Nanobody variants against a dinitrogenase iron-molybdenum cofactor biosynthesis protein

The target is a bacterial dinitrogenase iron-molybdenum cofactor biosynthesis protein.

Target sequence: MKVCITARGEGLTAEVDPTFGRAAYFVFVDTETGTLESVANVPGAHGAGVQAAQTVAEKGATVVITGSVGPNAYQGLAAAGVEMYTGATGTVKEALDAFSTGRLTRSGGATGARHGGGGGRGIQ

Starting nanobody, numbered sequentially along the chain: QVQLVESGGGLVQAGGSLRLSCAASGFTGDPYLMAWYRQAPGKEREWVAAIIVSGGSTKYADSVKGRFTISRDNAKNTVYLQMNSLKPEDTAVYYCYVLYDSPYWGQGTQVTVSA

Predicted complex (target, then binder):
């Protein structure tokens, strides 16, 4: 699968850029072949979050790893069927390692309110 | 300085087996992914198999699935390709590949499978 990591520079030693839509670079890694491509984030006709989501989807990524994803970026990525993992820190390689070992949280869960059931308090 | 040294290539009859090795050195930590590629004469280089170092997940090209096994020595940054049931179409130069900070390639080792 192709994974996109938002970064402050190119390659696996770059630091994660924590804000998806305004990240300096998108680093693409194919987790099967190990191919690597780094792409500068370039402003387009859409807002930053929507344009970033389009760029990632057009490159064929099915997963995004980043610090945070804003509402417009979330909607764009979700519409393209791209899974989102948030809370990434450190280098691109450290984020990839965390993803590979299940240490990142998939975005799309609201804190305590995504659906009823479990927990100590009912939410309707 | 990163170095990748392949060994274990050679001539083998169809149906035979070979084990390739790639010793990787010059890293200050673990790479992300180690892999094997191959290039037959007159063809583009193609991916064969990969292992993700963290967690040890393995993947294979359809053409080698069930016949080839990639593995890694956890302590030594050495990756292996066990090639069984070899066919003449497996004849190629086999390249070690490591994704660490960036891509690194070995010089290749020749595998020749005779009919």
């Amino acid at each position: 699968m192709k994974v996109c990591i938002t970064a402050r520079g190119e390659g696996l030693t770059a630091e994660v850029d924590p804000t998806f839509g305004r990240a300096a670079y998108f680093v693409f890694v194919d987790t099967e072949t190990g191919t690597l491509e780094s792409v500068a984030n370039v402003p387009g006709a859409h807002g930053a979050g929507v344009q970033a989501a389009q760029t990632v989807a057009e490159k064929g990524a099915t997963v995004v790893i980043t610090g945070s994803v804003g509402p417009n970026a979330y909607q764009g990525l979700a519409a393209a069927g791209v899974e989102m993992y948030t809370g990434a820190t450190g280098t691109v390689k450290e984020a990839l390692d965390a993803f590979s070992t299940g240490r990142l949280t998939r975005s799309g869960g609201a804190t305590g309110a995504r659906h009823g059931g479990g927990g100590g308090r009912g939410i309707q | 300085q990163v170095q990748l040294v392949e060994s274990g290539g050679g001539l083998v009859q169809a149906g035979g087996s070979l084990r390739l090795s790639c010793a990787a050195s010059g890293f200050t930590g673990d790479p992300y992914l180690m892999a094997w590629y191959r290039q037959a004469p007159g063809k583009e280089r193609e991916w064969v198999a990969a292992i993700i170092v963290s967690g040890g997940s393995t993947k294979y090209a359809d053409s080698v699935k069930g016949r080839f096994t990639i593995s890694r020595d956890n302590a030594k940054n050495t990756v292996y390709l066990q090639m069984n049931s070899l066919k003449p179409e497996d004849t190629a130069v086999y390249y070690c590949y490591v994704l660490y900070d960036s891509p690194y390639w070995g010089q290749g080792t020749q595998v020749t499978v005779s009919a």

All structures and effects of edits described here come from computational prediction, and none is measured.

The first variant is D30E/Y97W. The binder's Asp30, in CDR1, makes a backbone hydrogen bond to target Lys93, while its Tyr97, in CDR3, rests against target Gly34 and hydrogen bonds to that residue's backbone. Predicted affinity falls sharply, and no reliable binding arrangement emerges. Tryptophan is bulkier than tyrosine and lacks its hydroxyl, which may spoil the fit at Gly34, though D30E could also contribute.

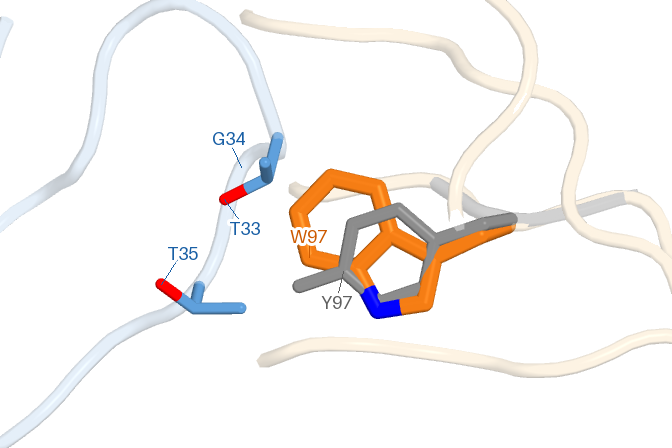
Y97W overlaid on the earlier pose near target Thr33, Gly34 and Thr35, with the old side chain gray, the new one orange and target residues blue. Here and below, any dashes link polar atoms that lie close in one sampled model; a bond that most other predictions lack is treated as absent in the text.

S54G/L99I is also made from the starting design. Ser54 in the binder's CDR2 lies against target Asp97, and Leu99 in CDR3 contacts target Leu12, Gly34 and Leu36. The pair is expected to reduce affinity. The nanobody docks differently, with Ile99 on target Val50 and Gly54 grazing target Gln54 and Glu58. Either a more flexible CDR2 or isoleucine's branching near the backbone could disfavor the original site.

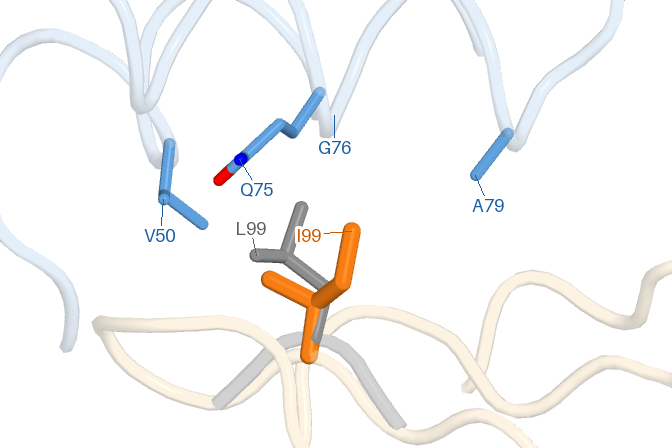
L99I with the old binder overlaid on the new pose, near target Val50, Gln75, Gly76 and Ala79.

L99N alone changes the same binder leucine, which sits against target Leu12, Gly34 and Leu36. The result is a large predicted loss, with the nanobody's placement uncertain. Asparagine is close to leucine in size but polar, so the likely cause is the removal of a hydrophobic partner for the target's leucines.

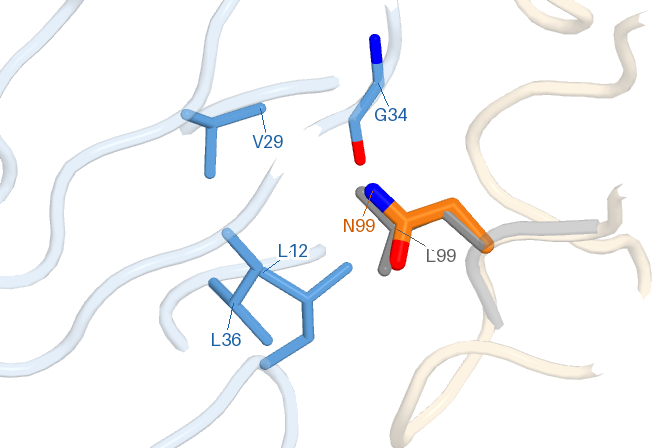
L99N on the earlier pose, among target Leu12, Val29, Gly34 and Leu36.

L33K/L99G combines an edit of that leucine with one of CDR1 Leu33, which covers target Thr33 and Gly34. Predicted affinity drops steeply, and there is no dependable complex to inspect. Glycine removes the side chain at position 99, and lysine brings charge to a nonpolar position. Both are plausible costs.

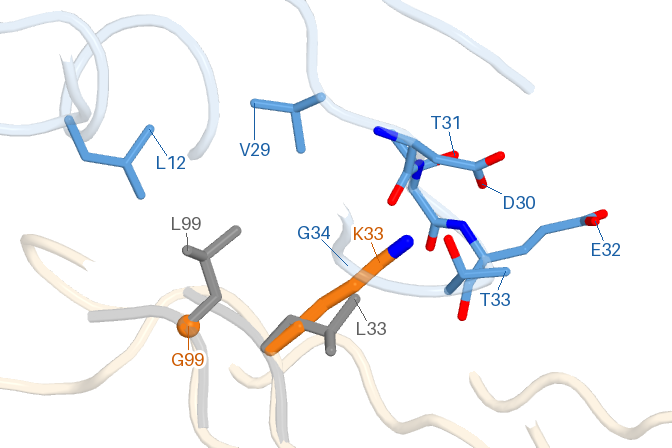
L33K/L99G on the earlier pose, with target Leu12 and Val29 through Gly34.

Y97L/Y100T replaces two CDR3 tyrosines. Tyr97 bonds to the backbone of target Gly34, whereas Tyr100 only brushes target Leu12 and Lys93. This variant is expected to reduce affinity greatly, and its binding mode is unresolved. Leucine's side chain cannot form a hydrogen bond, making Y97L the likelier cause, although it is not isolated here.

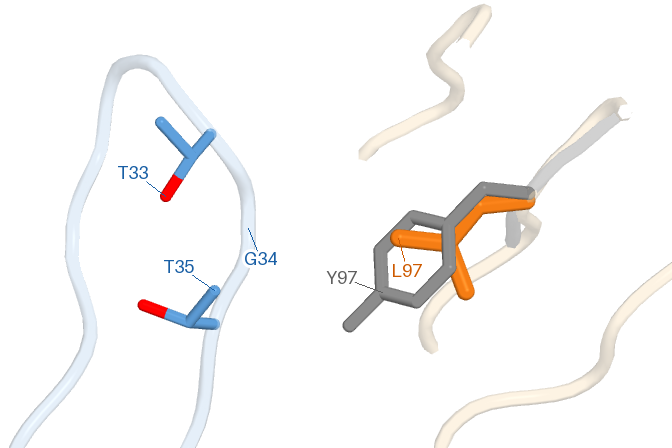
Y97L on the earlier pose, beside target Thr33, Gly34 and Thr35.

S54V, still on the starting design, changes the CDR2 serine that meets Asp97 in a target helix. Predicted affinity rises, and this becomes the best design so far. Val54 contacts the same aspartate, so no new partner explains the gain. Valine may cover the helix surface more fully or restrict the motion of CDR2.

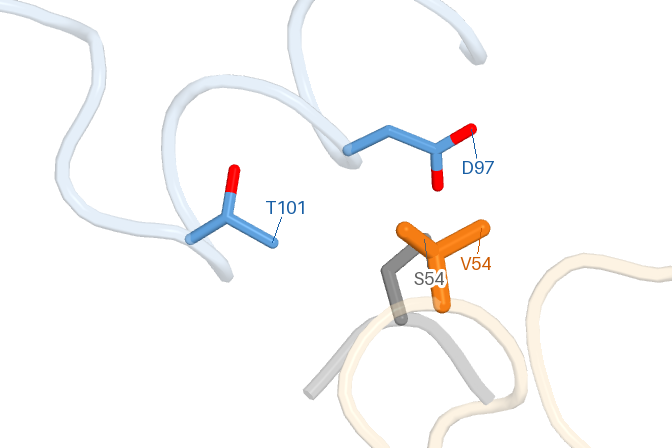
S54V beside target Asp97 and Thr101.

With Val54 carried forward, the next variant is Y32G/D101S/S102V. CDR1 Tyr32 lies against target Leu12, Val29 and Leu96. In CDR3, Asp101 shares a backbone-to-backbone hydrogen bond with target Leu12, and Ser102 skims target Leu36. A large predicted loss follows, without a credible docking position. Removing the aromatic ring from a hydrophobic patch is a likely cause, though the other edits might reshape CDR3.

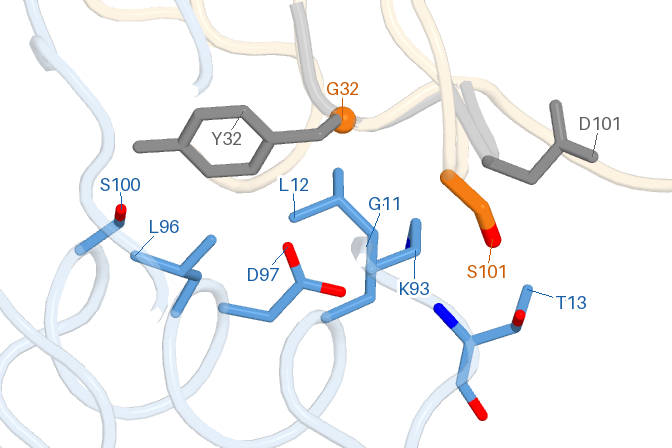
Y32G/D101S on the earlier pose, near target Leu12, Thr13, Lys93 and Leu96.

Y32H/K59D alters the same binder tyrosine along with CDR2 Lys59, which leans on target Glu32. Predicted affinity falls far below that of the best design so far, and the new contacts cannot be assigned. Histidine offers the hydrophobic patch a smaller, more polar ring, while aspartate puts a negative charge near the target's glutamate. Either could be responsible.

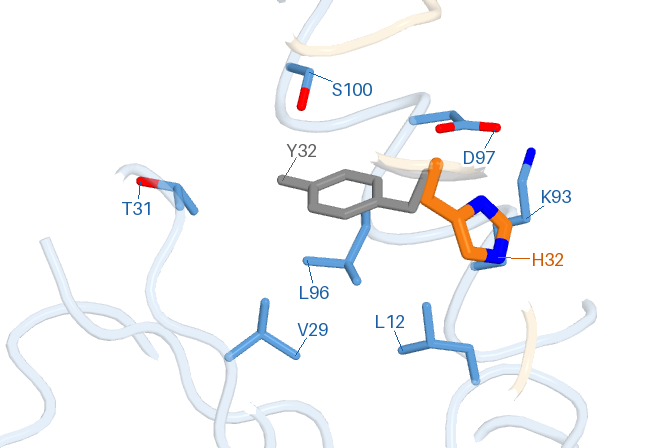
Y32H on the earlier pose, facing target Leu12, Val29, Lys93 and Leu96.

A50N/V54I/Y97N spans CDR2 and CDR3. The binder's Ala50 is in marginal contact with target Glu32, its Val54 meets target Asp97, and its Tyr97 bonds to target Gly34. Together the edits are expected to reduce affinity severely, and no arrangement is predicted with confidence. Asparagine is probably too short to reach as tyrosine does. The variant says little about isoleucine at position 54 by itself.

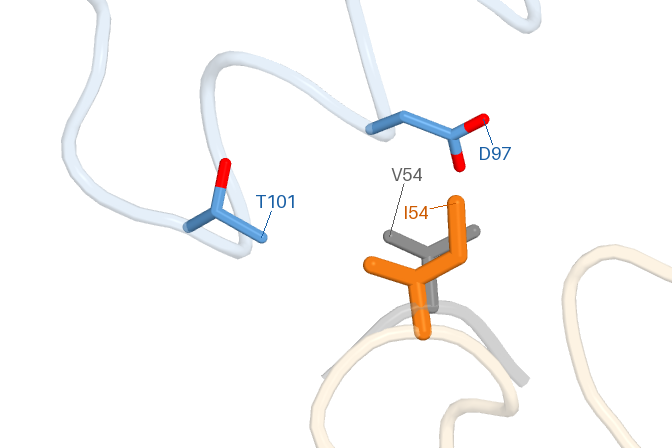
V54I beside target Asp97 and Thr101.

Y32W/S57D/Y100H edits each of the CDRs. Binder Tyr32 contacts target Leu12, Val29 and Leu96, binder Ser57 has no consistent partner, and binder Tyr100 just reaches target Leu12. The outcome is a predicted gain, and all three edits join Val54 in the best design so far. Trp32 lies against target Val29, Thr31, Lys93 and Leu96. Asp57 still lacks a partner, His100 still grazes Leu12, and binder Leu33 loses its contact with target Thr33. The broader ring seems to be accommodated, but the gain cannot be assigned to any one edit.

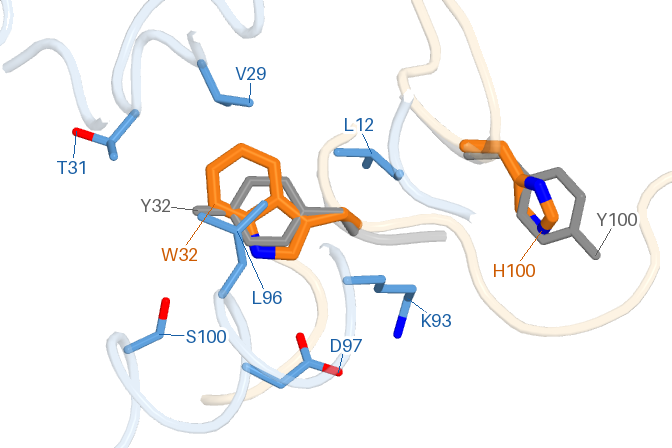
Y32W/Y100H with target Leu12, Val29, Thr31, Lys93 and Leu96.

P31S changes a CDR1 proline that has only glancing contact with target Lys93. Predicted affinity falls a long way. The nanobody adopts another pose, in which Ser31 makes no lasting contact with the target. So faint an original contact does not explain the loss. Proline's rigid backbone may instead hold CDR1 in the shape that presents the neighboring aromatic ring.

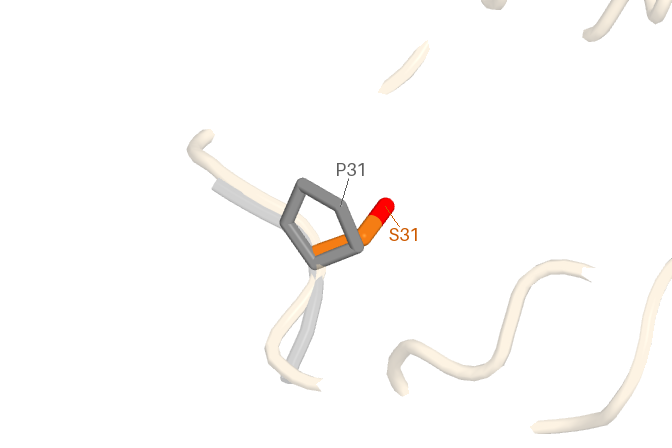
P31S with the old binder overlaid on the new pose, and no target residue near enough to draw.

In L33Y/Y97T/D101T, the binder residues replaced are Leu33 and Tyr97, both on target Gly34, and Asp101, whose backbone pairs with that of target Leu12. There is a predicted loss, and the edits are not kept. Tyr33 lies along target Glu32, Thr33 and Gly34 and hydrogen bonds to their backbone, while binder Lys59 picks up target Thr31. However, Thr97 has no stable partner, Thr101 touches target Thr13 in place of the Leu12 bond, and binder Leu99 leaves Gly34. The new bonds from CDR1 apparently do not make up for what CDR3 gives up.

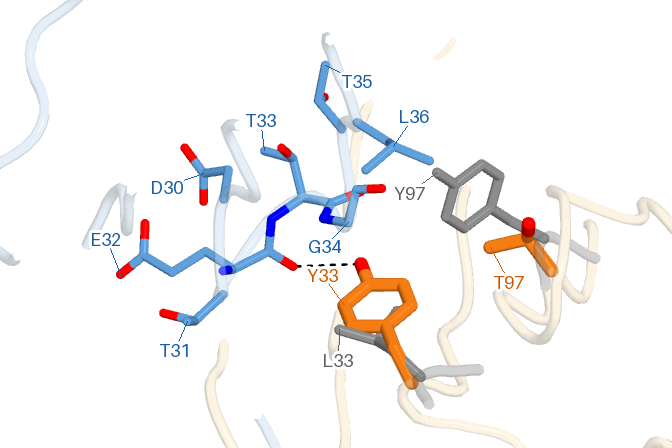
L33Y/Y97T along target Asp30 through Leu36.

W32Y/S102R restores the binder's original tyrosine and places arginine in CDR3. Trp32 contacts target Val29, Thr31, Lys93 and Leu96, and Ser102 lightly meets target Leu36. This variant is expected to enhance affinity and becomes the best design so far, retaining Val54, Asp57 and His100. Tyr32 sits on Val29 and Leu96, and Arg102 remains at the fringe of Leu36. These contacts do not explain the gain, which could reflect the tyrosine's fit, the arginine's charge or both.

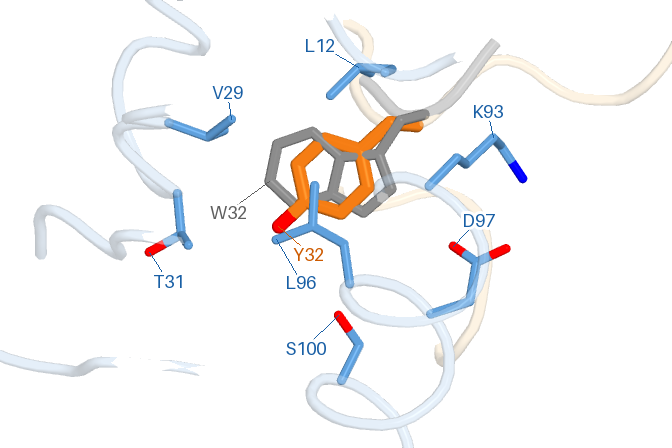
W32Y with target Val29, Thr31, Lys93 and Leu96.

L33G/L99Y is made on this new background, where binder Leu33 touches target Gly34 and binder Leu99 touches target Leu12, Gly34 and Leu36. The predicted loss is large, and the complex is poorly defined. Glycine may leave a gap over the target loop, and tyrosine may be too large for the space that Leu99 fills.

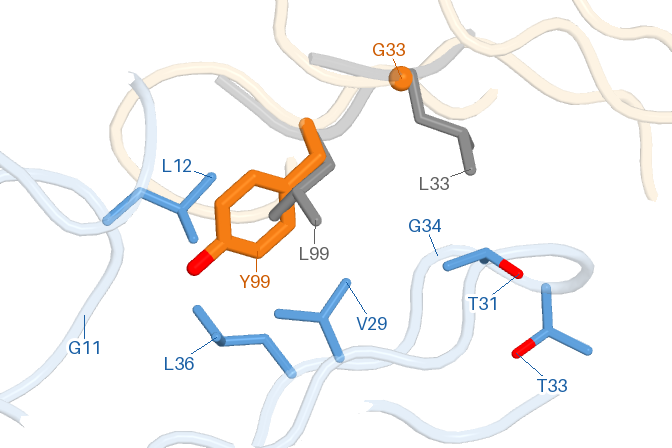
L33G/L99Y on the earlier pose, near target Leu12, Thr33, Gly34 and Leu36.

P31I/Y32P/I52L involves CDR1 Pro31, at the edge of target Lys93, and its neighbor Tyr32, on target Val29 and Leu96. CDR2 Ile52 just reaches target Thr31 and Ser100. Predicted affinity falls heavily, leaving no trustworthy pose. Shifting the proline along by one position probably distorts CDR1, and it also removes the aromatic ring.

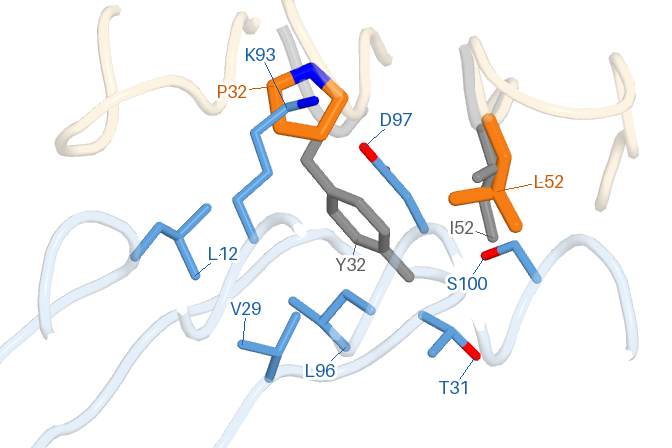
Y32P/I52L on the earlier pose, with target Val29, Thr31, Leu96 and Ser100.

L33P/Y97R/L99D replaces the binder's Leu33, Tyr97 and Leu99, which gather around target Gly34. It is expected to reduce affinity by a wide margin, and the nanobody cannot be placed reliably. Aspartate would be costly to bury against target Leu12 and Leu36, arginine is a poor shape match for tyrosine, and proline may strain the backbone. Their separate effects are unknown.

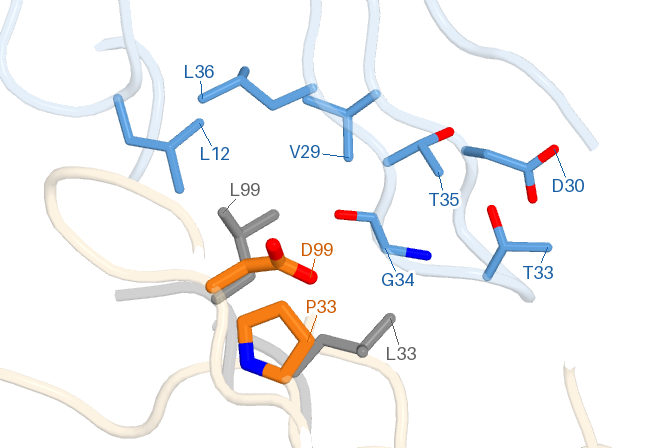
L33P/L99D on the earlier pose, near target Leu12, Val29, Gly34 and Leu36.

Y32M changes only the CDR1 tyrosine lying on target Val29 and Leu96. The edit brings a large predicted loss and an uncertain binding geometry. Methionine is hydrophobic but flexible, which suggests that nonpolar character alone is insufficient and that this patch favors a broad, rigid ring.

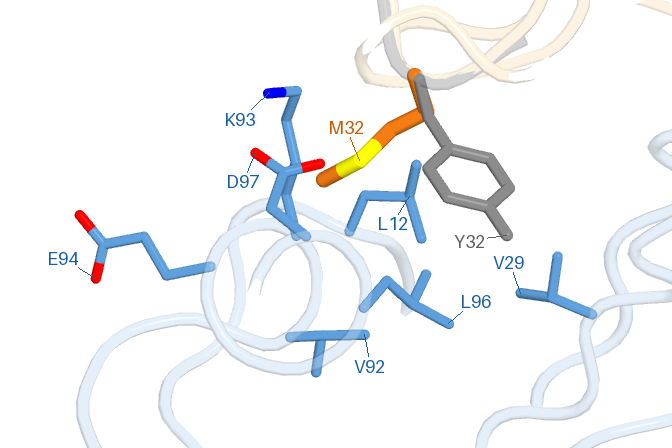
Y32M on the earlier pose, facing target Leu12, Val29, Lys93 and Leu96.

Y97L is now made alone, replacing the CDR3 tyrosine that bonds to the backbone of target Gly34. Predicted affinity falls sharply. The nanobody moves to a different pose, where Leu97 makes only faint contact with target Gln75 and Ala79. This edit is thus enough for a large predicted loss without Y100T, probably because the tyrosine's reach and hydroxyl help anchor the binder to the target loop.

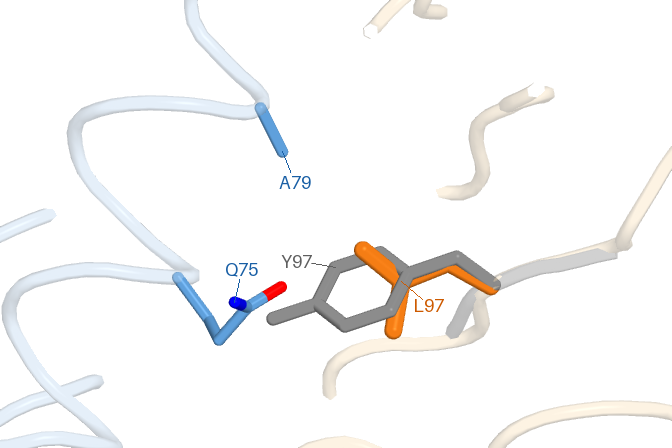
Y97L with the old binder overlaid on the new pose, near target Gln75 and Ala79.

I52L alone changes the CDR2 isoleucine that grazes target Thr31 and Ser100. Predicted affinity is essentially unchanged, and the edit is not carried forward. Leu52 makes the same light contacts, and binder Leu33 regains target Thr33. This peripheral position appears to accept either branching pattern.

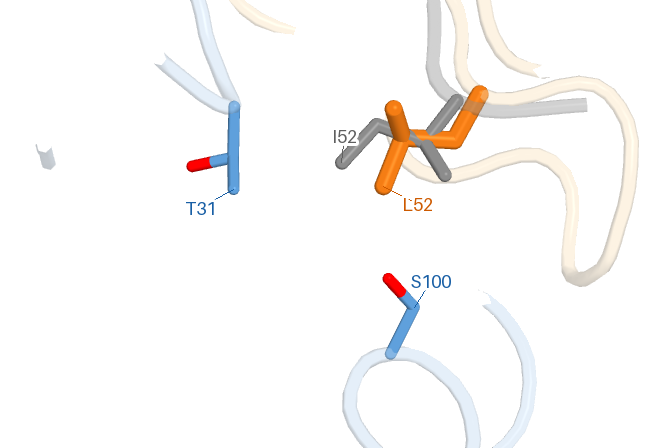
I52L beside target Thr31 and Ser100.

The best design overall is the one produced by W32Y/S102R. It differs from the start by S54V/S57D/Y100H/S102R, has a confidently modelled interface, and shows a large predicted gain in affinity over the starting nanobody.

Final sequence: QVQLVESGGGLVQAGGSLRLSCAASGFTGDPYLMAWYRQAPGKEREWVAAIIVVGGDTKYADSVKGRFTISRDNAKNTVYLQMNSLKPEDTAVYYCYVLHDRPYWGQGTQVTVSA

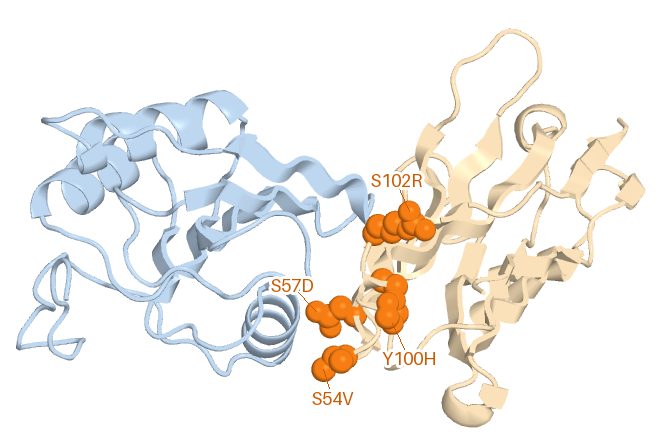
The whole final complex, with the target pale blue, the binder pale orange and the side chains that differ from the start as orange spheres.

The predictions favor a binder that holds the backbone of target Glu32 through Gly34 with aromatic side chains able to donate hydrogen bonds. Framework Trp47 bonds to target Glu32, framework Tyr37 to target Thr33, and CDR3 Tyr97 to target Gly34. Of these, only Tyr97 is tested by edits, so the case for the framework pair rests on modelled contacts. The binder's Leu33 and Lys59 add packing on target Gly34 and Glu32, respectively.

Beside that stretch, the predictions favor leucine at binder position 99 against target Leu12 and Leu36, and a large aromatic ring at position 32 against target Val29 and Leu96. Tyrosine serves there, tryptophan also appears compatible, and the preceding proline is favored over serine. Valine is preferred to serine at position 54, opposite target Asp97, and is the only edit shown to give a predicted gain alone. The binder's Asp57, His100 and Arg102 are favored as a group despite little direct contact.

The predictions argue against making binder position 99 polar, removing the ring at 32, replacing Tyr97 with a shorter side chain, or assuming that a lightly contacting residue such as Pro31 is free to change. They favor keeping the aromatic and leucine core and varying the positions around it.